# Designing a minibinder against RecX

The target is the regulatory protein RecX from a Thermotogota bacterium. RecX proteins modulate the bacterial recombinase RecA.

Target sequence: MRRRKNSPQDALKDVRRFLKYRARSVAEVVRKLSDFGYDQEVIDKTVETLKKTGEINDEEFAYIYASDMLTVYGYGPFAIRRKLTQLGIDEETALLAIDRVLSENDLNQVMLKILTLHKVSKGKIKDFLARRGFSYDQIRGLNIEGGA

Starting minibinder, 67 residues: SEEKREKLALLRYMRREIKKYLKRKDDEEARRLYNRLSVTEAFVKNGNVPDRLIERLEERFKEIKKR

Predicted structure:
């Protein structure tokens, strides 16, 4: 017989265990609590508590995630947008986070660094960057600046 | 649709002006703004973007144009 879980303290424990591995979006936390069998009132209270403590924050999550995808792993804005959507980040939060990252980084320098790190040959640059979510306009911009 | 066209027109105008500015002056913030405008234009073509993003870009554009 399935028993509904109604303890906010138990829900907090379960989420904090889930958060220990990595930062999570609000949507991921809601999904996890639902999978554990908590009712909506308990889920809502738990999410609100975690927001107040700063343990979850979609704006900060999206920014950190977008920054890592661009600067560490060399993924472009379209791949970042897709992944943030998959993680349950709303469109406005995702696009603002991406723009914040681009305001702090030179996109062309990041593309050059990732091409060097992955030892991408000249003939494969377009395909490599396109698969990583850079647009044709961004890839063309790199070639112009790379000539100087 | 008309909102989308207006956003595209504004983004294209700003990007063109920043490109002209960059021909005369090497400016790291202007280079970053050029790429931000280009990326945002691409997002508008594939959907809409929040007004707050357009406002943020326009504010920065005006700051650079004063230089």
């Amino acid at each position: 017989m399935r028993r509904r879980k109604n303890s906010p303290q138990d829900a907090l424990k379960d989420v904090r265990r889930f958060l220990k591995y990595r930062a999570r979006s609000v949507a991921e936390v809601v999904r996890k609590l639902s999978d554990f069998g908590y009712d909506q009132e308990v889920i809502d209270k738990t999410v609100e508590t975690l927001k107040k403590t700063g343990e979850i924050n979609d704006e900060e999550f999206a920014y950190i995630y977008a920054s890592d995808m661009l600067t560490v792993y060399g993924y472009g804005p379209f791949a970042i947008r897709r992944k943030l959507t998959q993680l349950g980040i709303d469109e406005e939060t995702a696009l603002l986070a991406i723009d914040r990252v681009l305001s702090e980084n030179d996109l062309n320098q990041v593309m050059l660094k990732i091409l060097t790190l992955h030892k991408v040959s000249k003939g494969k640059i377009k395909d490599f960057l396109a698969r990583r979510g850079f647009s044709y306009d961004q890839i063309r911009g790199l070639n112009i600046e790379g000539g100087a | 649709s008309e909102e989308k066209r207006e956003k595209l027109a504004l983004l294209r105008y700003m990007r063109r002006e920043i490109k002209k500015y960059l021909k005369r002056k090497d400016d790291e913030e202007a280079r970053r703004l050029y790429n931000r405008l280009s990326v945002t234009e691409a997002f508008v073509k594939n959907g809409n973007v929040p007004d707050r993003l357009i406002e943020r870009l326009e504010e920065r554009f005006k700051e650079i144009k004063k230089r």

The site on RecX combines a hydrophobic patch (Pro77, Phe78, Leu95, Leu96, Ile98 and Leu102) with charged neighbours (Arg81, Glu92 and Asp99) and a mostly polar stretch from Ser103 to Asn108. The binder meets it with helix 2, helix 3 and the loop between them.

All structures and binding effects described here come from computation, and none has been measured in a laboratory. Each design is made from, and compared with, the best one so far, called the template.

## Helices 2 and 3 along the site

The substitution L53M, in binder helix 3, ranks about level with the starting template. Binder Leu53 lies against target Leu96 and Asp99. Methionine keeps these contacts and reaches target Leu95, while binder Arg56 loses its hydrogen bond to the Leu96 backbone. A flexible hydrophobic side chain seems acceptable here, but the template keeps leucine.

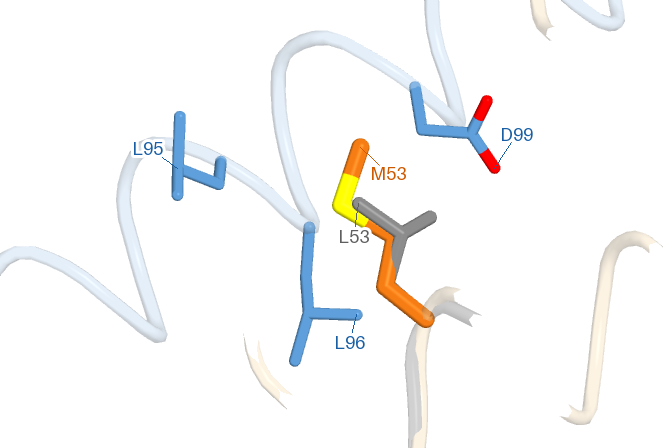
L53M beside target Leu95, Leu96 and Asp99, with the old side chain in gray, the new one in orange and target residues in blue. Each close-up shows one of several predicted models, with close polar atoms joined by dashes; the text follows the consensus of the predictions, so the two can differ.

In helix 2, R32G is predicted to weaken binding greatly. Binder Arg32 hydrogen-bonds to the backbone of target Ser103 and rests against Asn105, whereas the glycine design cannot be placed reliably on RecX. Glycine has no side chain to make these contacts, and it may also loosen the helix.

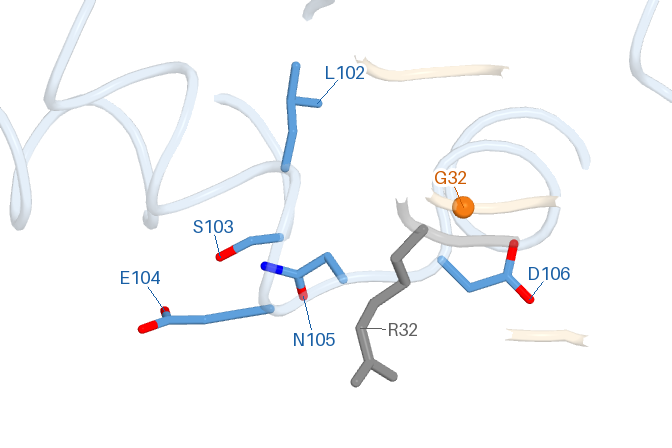
R32G with target Ser103, Glu104 and Asn105.

R56D leaves the ranking essentially unchanged. Binder Arg56, in helix 3, forms a salt bridge with target Asp99 and a hydrogen bond to the Leu96 backbone, while aspartate only grazes Leu96. Since even a charge reversal is tolerated, these attractive-looking interactions probably contribute little overall. Arg56 stays in the template.

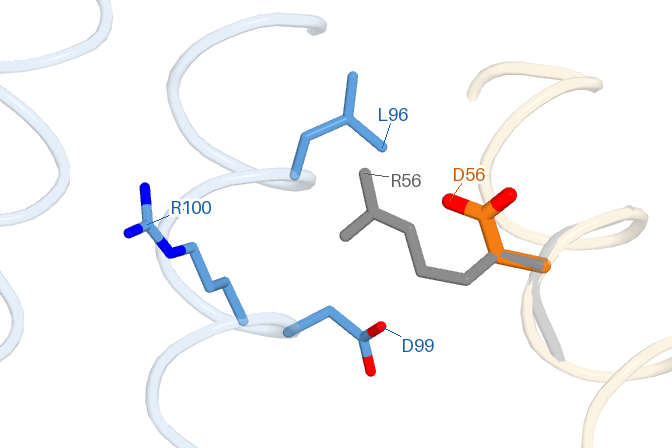
R56D with target Leu96, Asp99 and Arg100.

The R52H design is expected to be a much weaker binder. Binder Arg52 lies along target Leu96, and with histidine no dependable binding arrangement emerges. Arginine offers a long aliphatic stem as well as a charge, and the shorter imidazole side chain may be unable to cover the leucine in the same way.

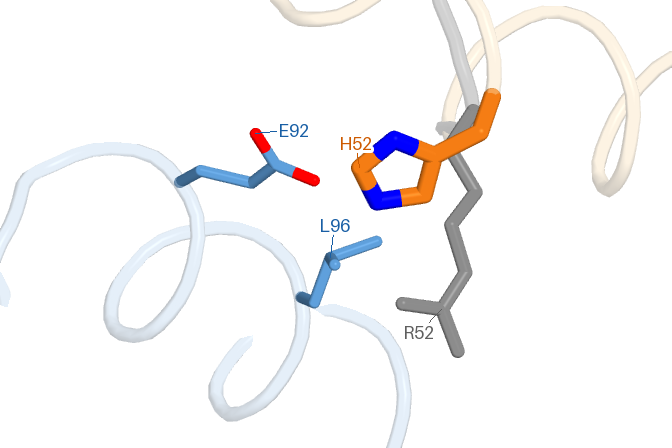
R52H laid onto the template's pose, near target Glu92 and Leu96.

## Helix 2 and the polar stretch

N35Q ranks higher and becomes the template. Binder Asn35 simply rests against target Leu107. Glutamine keeps that contact and adds hydrogen bonds to target Asp106, Asn108 and the Leu107 backbone, and binder Asn46 also settles against target Phe78. The extra methylene probably brings the same amide group within reach of polar partners that asparagine misses.

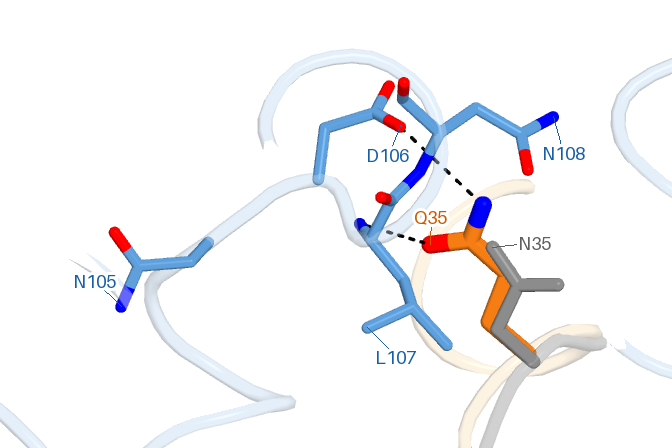
N35Q with target Asp106, Leu107 and Asn108.

On the Gln35 template, R32H ranks far lower. Like arginine, histidine hydrogen-bonds to the backbone of target Ser103 and touches Glu104 and Asn105, and it also leans on Ser103. The contacts therefore do not explain the drop, although both replacements tried at binder position 32 point to a preference for arginine.

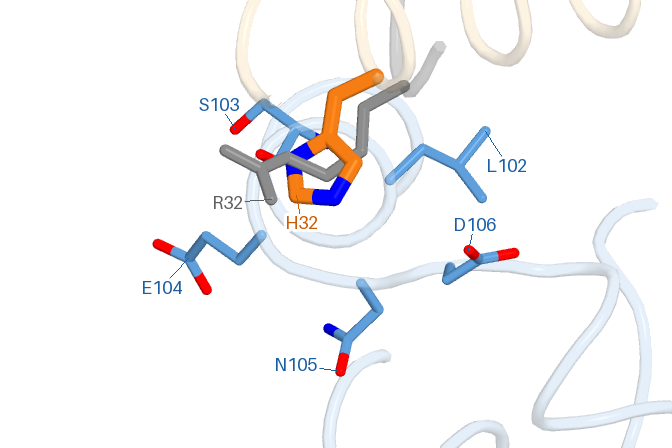
R32H with target Ser103, Glu104 and Asn105.

## The hydrophobic patch and its borders

Together, R15Q, V44L and N46Q are predicted to weaken binding sharply. In the template, binder Arg15 and Val44 have no consistent contact with RecX, while Asn46 touches target Phe78. The new design has no well-defined position on the target. An effect on the binder's own fold is possible, but no single substitution can be blamed.

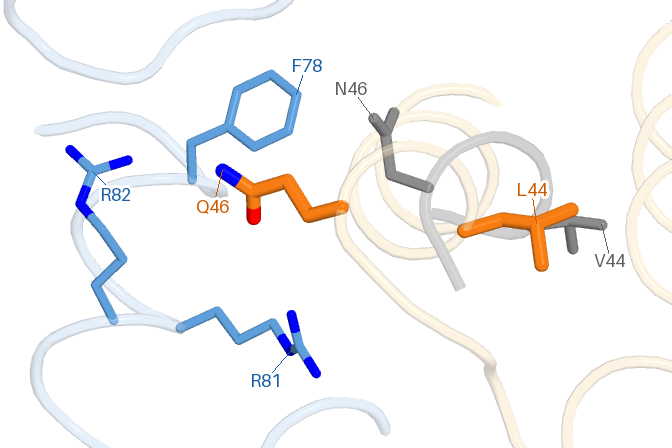
N46Q and V44L with target Phe78, Arg81 and Arg82.

A design combining R31M, L53K and R56Y ranks far below the template, and its placement is uncertain. Binder Arg31 only brushes target Asp106 in this template, whereas Leu53 and Arg56 both engage target Leu96 and Asp99. A lysine charge beside Leu96 could be costly, but its effect cannot be separated from the loss of the arginines.

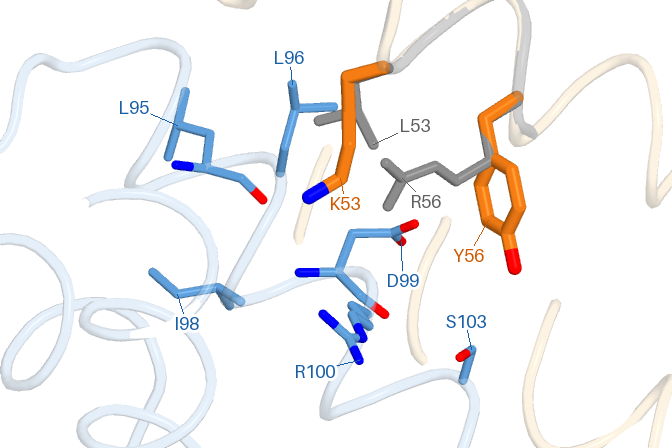
L53K and R56Y laid onto the template's pose, near target Leu95, Leu96 and Asp99.

With L53D alone, the design is expected to be a far weaker binder. The fit of binder Leu53 against target Leu96 and Asp99 gives way to a complex that cannot be modelled with confidence. Aspartate removes hydrophobic surface and puts a negative charge near Asp99, so poor packing and repulsion are both plausible causes.

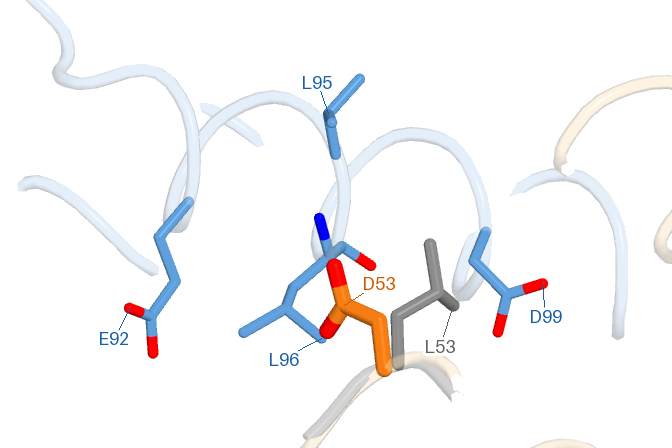
L53D laid onto the template's pose, near target Leu95, Leu96 and Asp99.

F43A, in helix 2, is predicted to weaken binding. The ring of binder Phe43 nestles among target Pro77, Phe78, Arg81, Leu95 and Ile98, of which alanine reaches only Leu95. Binder Gln35, Val39 and Asn46 also lose their respective contacts with the target's Leu107 backbone, Gln138 and Phe78. New polar links from binder Arg15 and Ser38 to target Asp137 apparently do not make up for the uncovered patch.

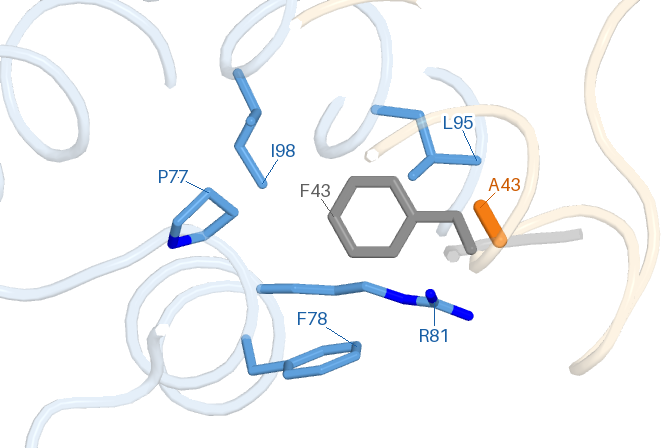
F43A with target Pro77, Phe78, Arg81, Leu95 and Ile98.

## The middle of helix 2 and neighbouring contacts

The combination of R31Q, Q35L and P50S ranks much lower and yields no reliable complex. Leucine cannot reproduce the side-chain hydrogen bonds of binder Gln35, and serine replaces a loop proline that sits against target Glu92 and Leu95. Either change could matter, and so could the loss of binder Arg31, despite its faint contact with target Asp106.

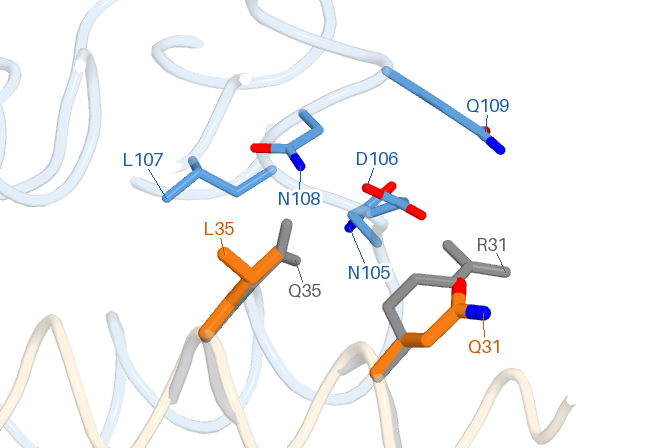
Q35L and R31Q laid onto the template's pose, near target Asp106, Leu107 and Asn108.

R36K is predicted to weaken binding greatly. Binder Arg36 pairs with target Asp99 and lies across Leu102 and Ser103. Lysine keeps the salt bridge and hydrogen-bonds to Ser103, and binder Arg32 and Gln35 gain contacts nearby. However, binder Val39 parts from target Gln138, Pro50 from Leu95, and Arg56 from the Leu96 backbone. The result suggests that charge alone is insufficient, and that arginine's shape helps to seat the wider interface.

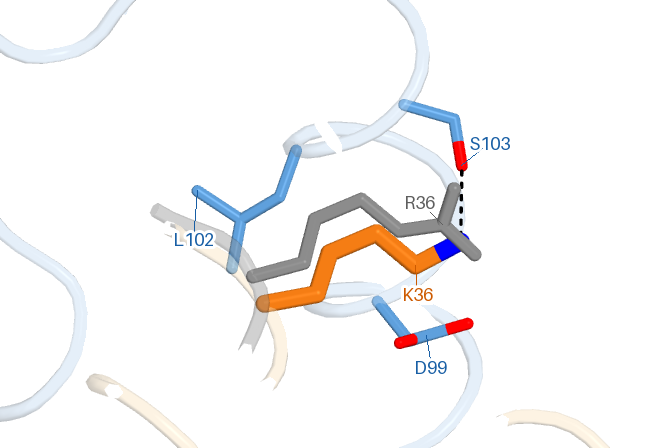
R36K with target Asp99, Leu102 and Ser103.

The design carrying S1N, Q35R and V39I is expected to be a much weaker binder. Binder position 1 makes no lasting target contact, and Ile39 meets target Pro77, Leu102 and Gln138 as valine does. Arg35 still bonds to target Asn108 but trades Asp106 and Leu107 for Gly141, while binder Asn46 leaves target Phe78. Position 35 changes most visibly, though this design alone cannot establish the cause.

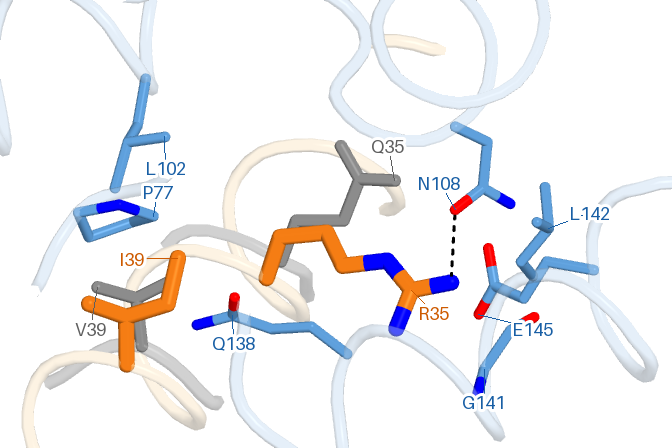
Q35R and V39I with target Pro77, Leu102, Asn108, Gln138 and Gly141.

R36Y, A42M and F43Q together rank far lower, with no trustworthy placement on RecX. They remove the charge that binder Arg36 offers target Asp99, enlarge the residue facing target Phe78, and exchange the Phe43 ring for a polar amide. Any of these could disturb the fit of helix 2.

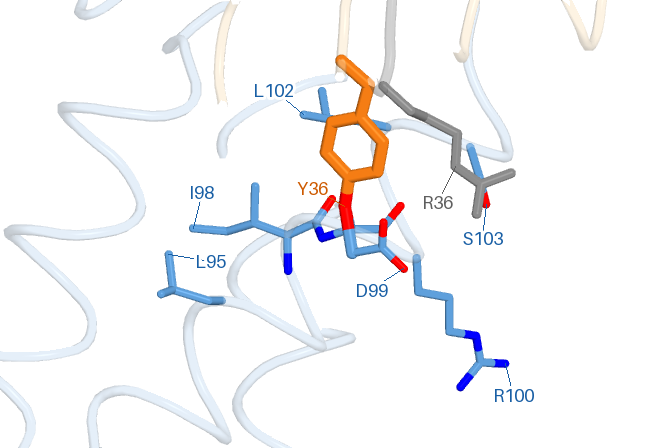
R36Y with target Ile98, Asp99, Leu102 and Ser103.

By itself, Q35R ranks far below the template. Arginine again keeps a hydrogen bond to target Asn108 and extends to the Gly141 backbone, abandoning glutamine's bonds to Asp106 and Leu107. This substitution is thus sufficient for a large drop without S1N or V39I, perhaps because arginine overshoots the partners that glutamine reaches.

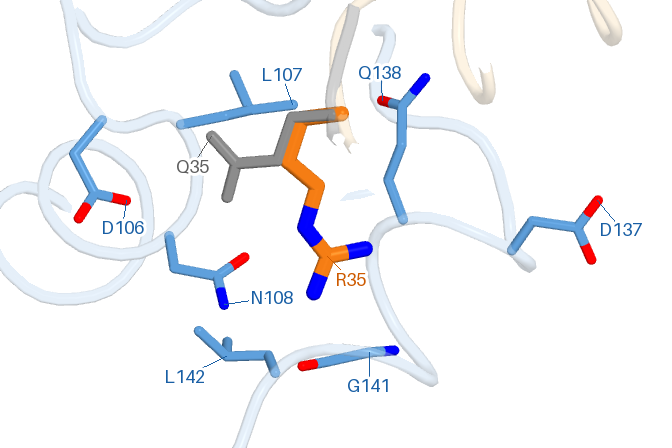
Q35R with target Asp106, Leu107, Asn108 and Gly141.

## Around target Asp99

L53F is predicted to weaken binding substantially. Phenylalanine keeps leucine's contacts with target Leu96 and Asp99 and adds Leu95, and binder Arg56 loses its backbone hydrogen bond, all much as with methionine. Here, though, binder Pro50 also loses contact with target Glu92 and Leu95, while Arg36 presses against Asp99. The rigid ring may displace the binder's loop where a flexible chain can adapt.

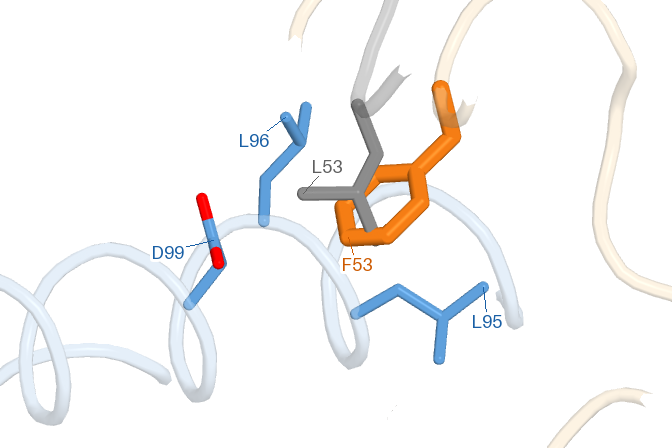
L53F with target Leu95, Leu96 and Asp99.

The design with only R36Y is expected to be a far weaker binder. Tyrosine cannot replace the salt bridge from binder Arg36 to target Asp99, and no convincing bound arrangement is found. Taken with the lysine result, this suggests that the position needs both the charge and the geometry of arginine.

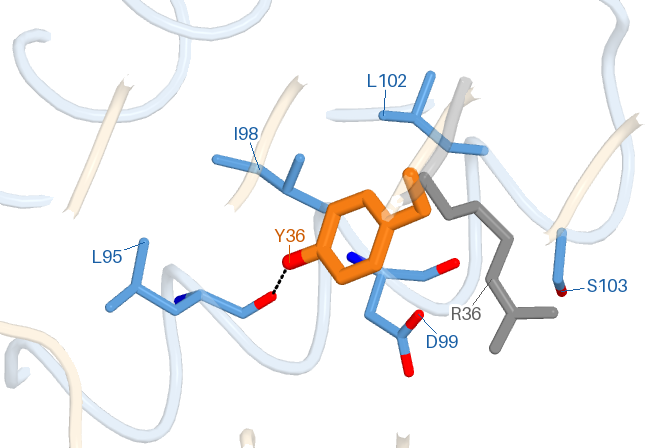
R36Y with target Leu95, Asp99, Leu102 and Ser103.

## The flanks of helix 2

Combining Q35E, K45Q and L53V gives a design that ranks lower. Binder Glu35 loses glutamine's hydrogen bonds and only skims the target, possibly repelled by Asp106. Gln45 gives up the salt bridge from Lys45 to target Asp137, which binder Arg15 and Ser38 now engage. Val53 keeps target Leu96 but exchanges Asp99 for Leu95, while binder Pro50 loses Leu95 and Arg56 its backbone hydrogen bond. The share of each substitution remains unresolved.

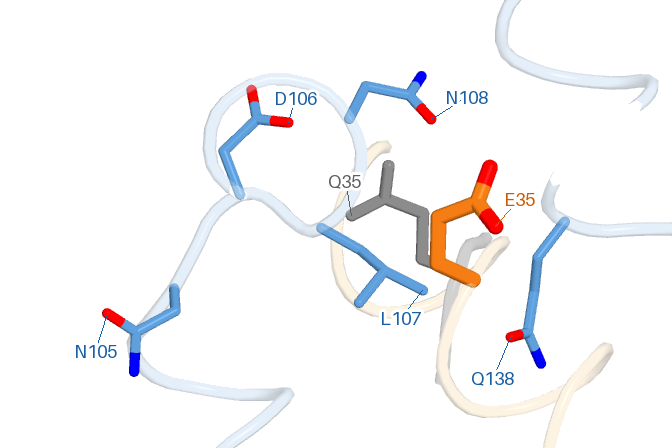
Q35E with target Asp106, Leu107, Asn108 and Gln138.

E28P, A42G and N46Q together are predicted to strengthen binding, and all are carried forward. Binder position 28 has no persistent target contact before or after, and Gly42 largely withdraws from target Phe78, which alanine touches. Gln46 retains asparagine's contact with Phe78 and adds a hydrogen bond to target Arg81. That bond is a plausible benefit, but N46Q also appears in the much lower-ranked design with R15Q and V44L, so the gain can only be assigned to the combination.

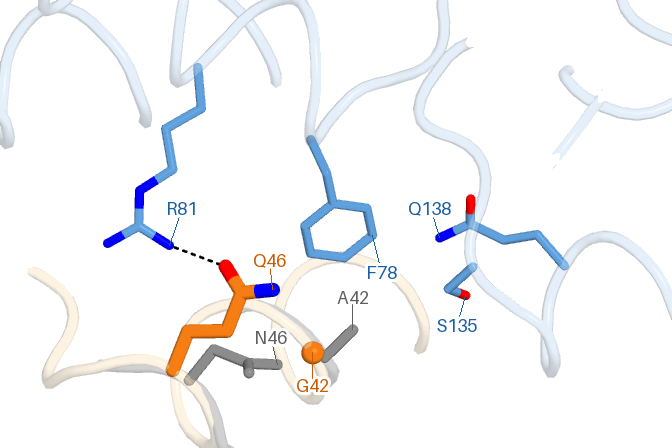
N46Q and A42G with target Phe78 and Arg81.

## The whole interface

The best design overall carries E28P, N35Q, A42G and N46Q. It ranks far higher than the starting minibinder, and its interface is predicted with confidence.

Final sequence: SEEKREKLALLRYMRREIKKYLKRKDDPEARRLYQRLSVTEGFVKQGNVPDRLIERLEERFKEIKKR

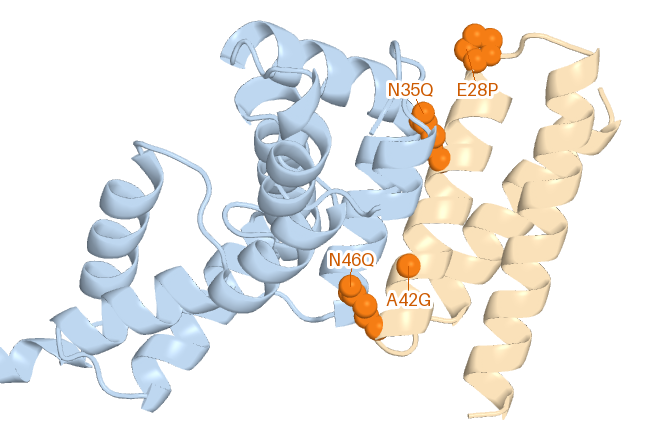
The final complex, with the target in pale blue, the binder in pale orange and side chains that differ from the start as orange spheres.

The predictions favor a binder that covers the hydrophobic patch of RecX and reaches its polar borders with side chains of suitable length. Binder Phe43 supplies an aromatic centre, accompanied by Val39, Val49 and Pro50, whose individual contributions are untested. Position 53 suits leucine or methionine. At the borders, the models prefer Gln35 facing target Asp106 and Leu107, Arg36 paired with Asp99, Arg32 along Ser103 to Asn105, and Arg52 over Leu96, where it also pairs with Glu92 in the final complex. Binder Gln46 is favored in the company of Pro28 and Gly42, while position 56 tolerates the loss of its salt bridge.

The predictions argue against trimming binder Phe43 to alanine, placing aspartate or phenylalanine at position 53, and lengthening Gln35 to arginine. They also favor leaving the arginines at positions 32, 36 and 52 intact, since even lysine at position 36 is expected to give a much weaker binder.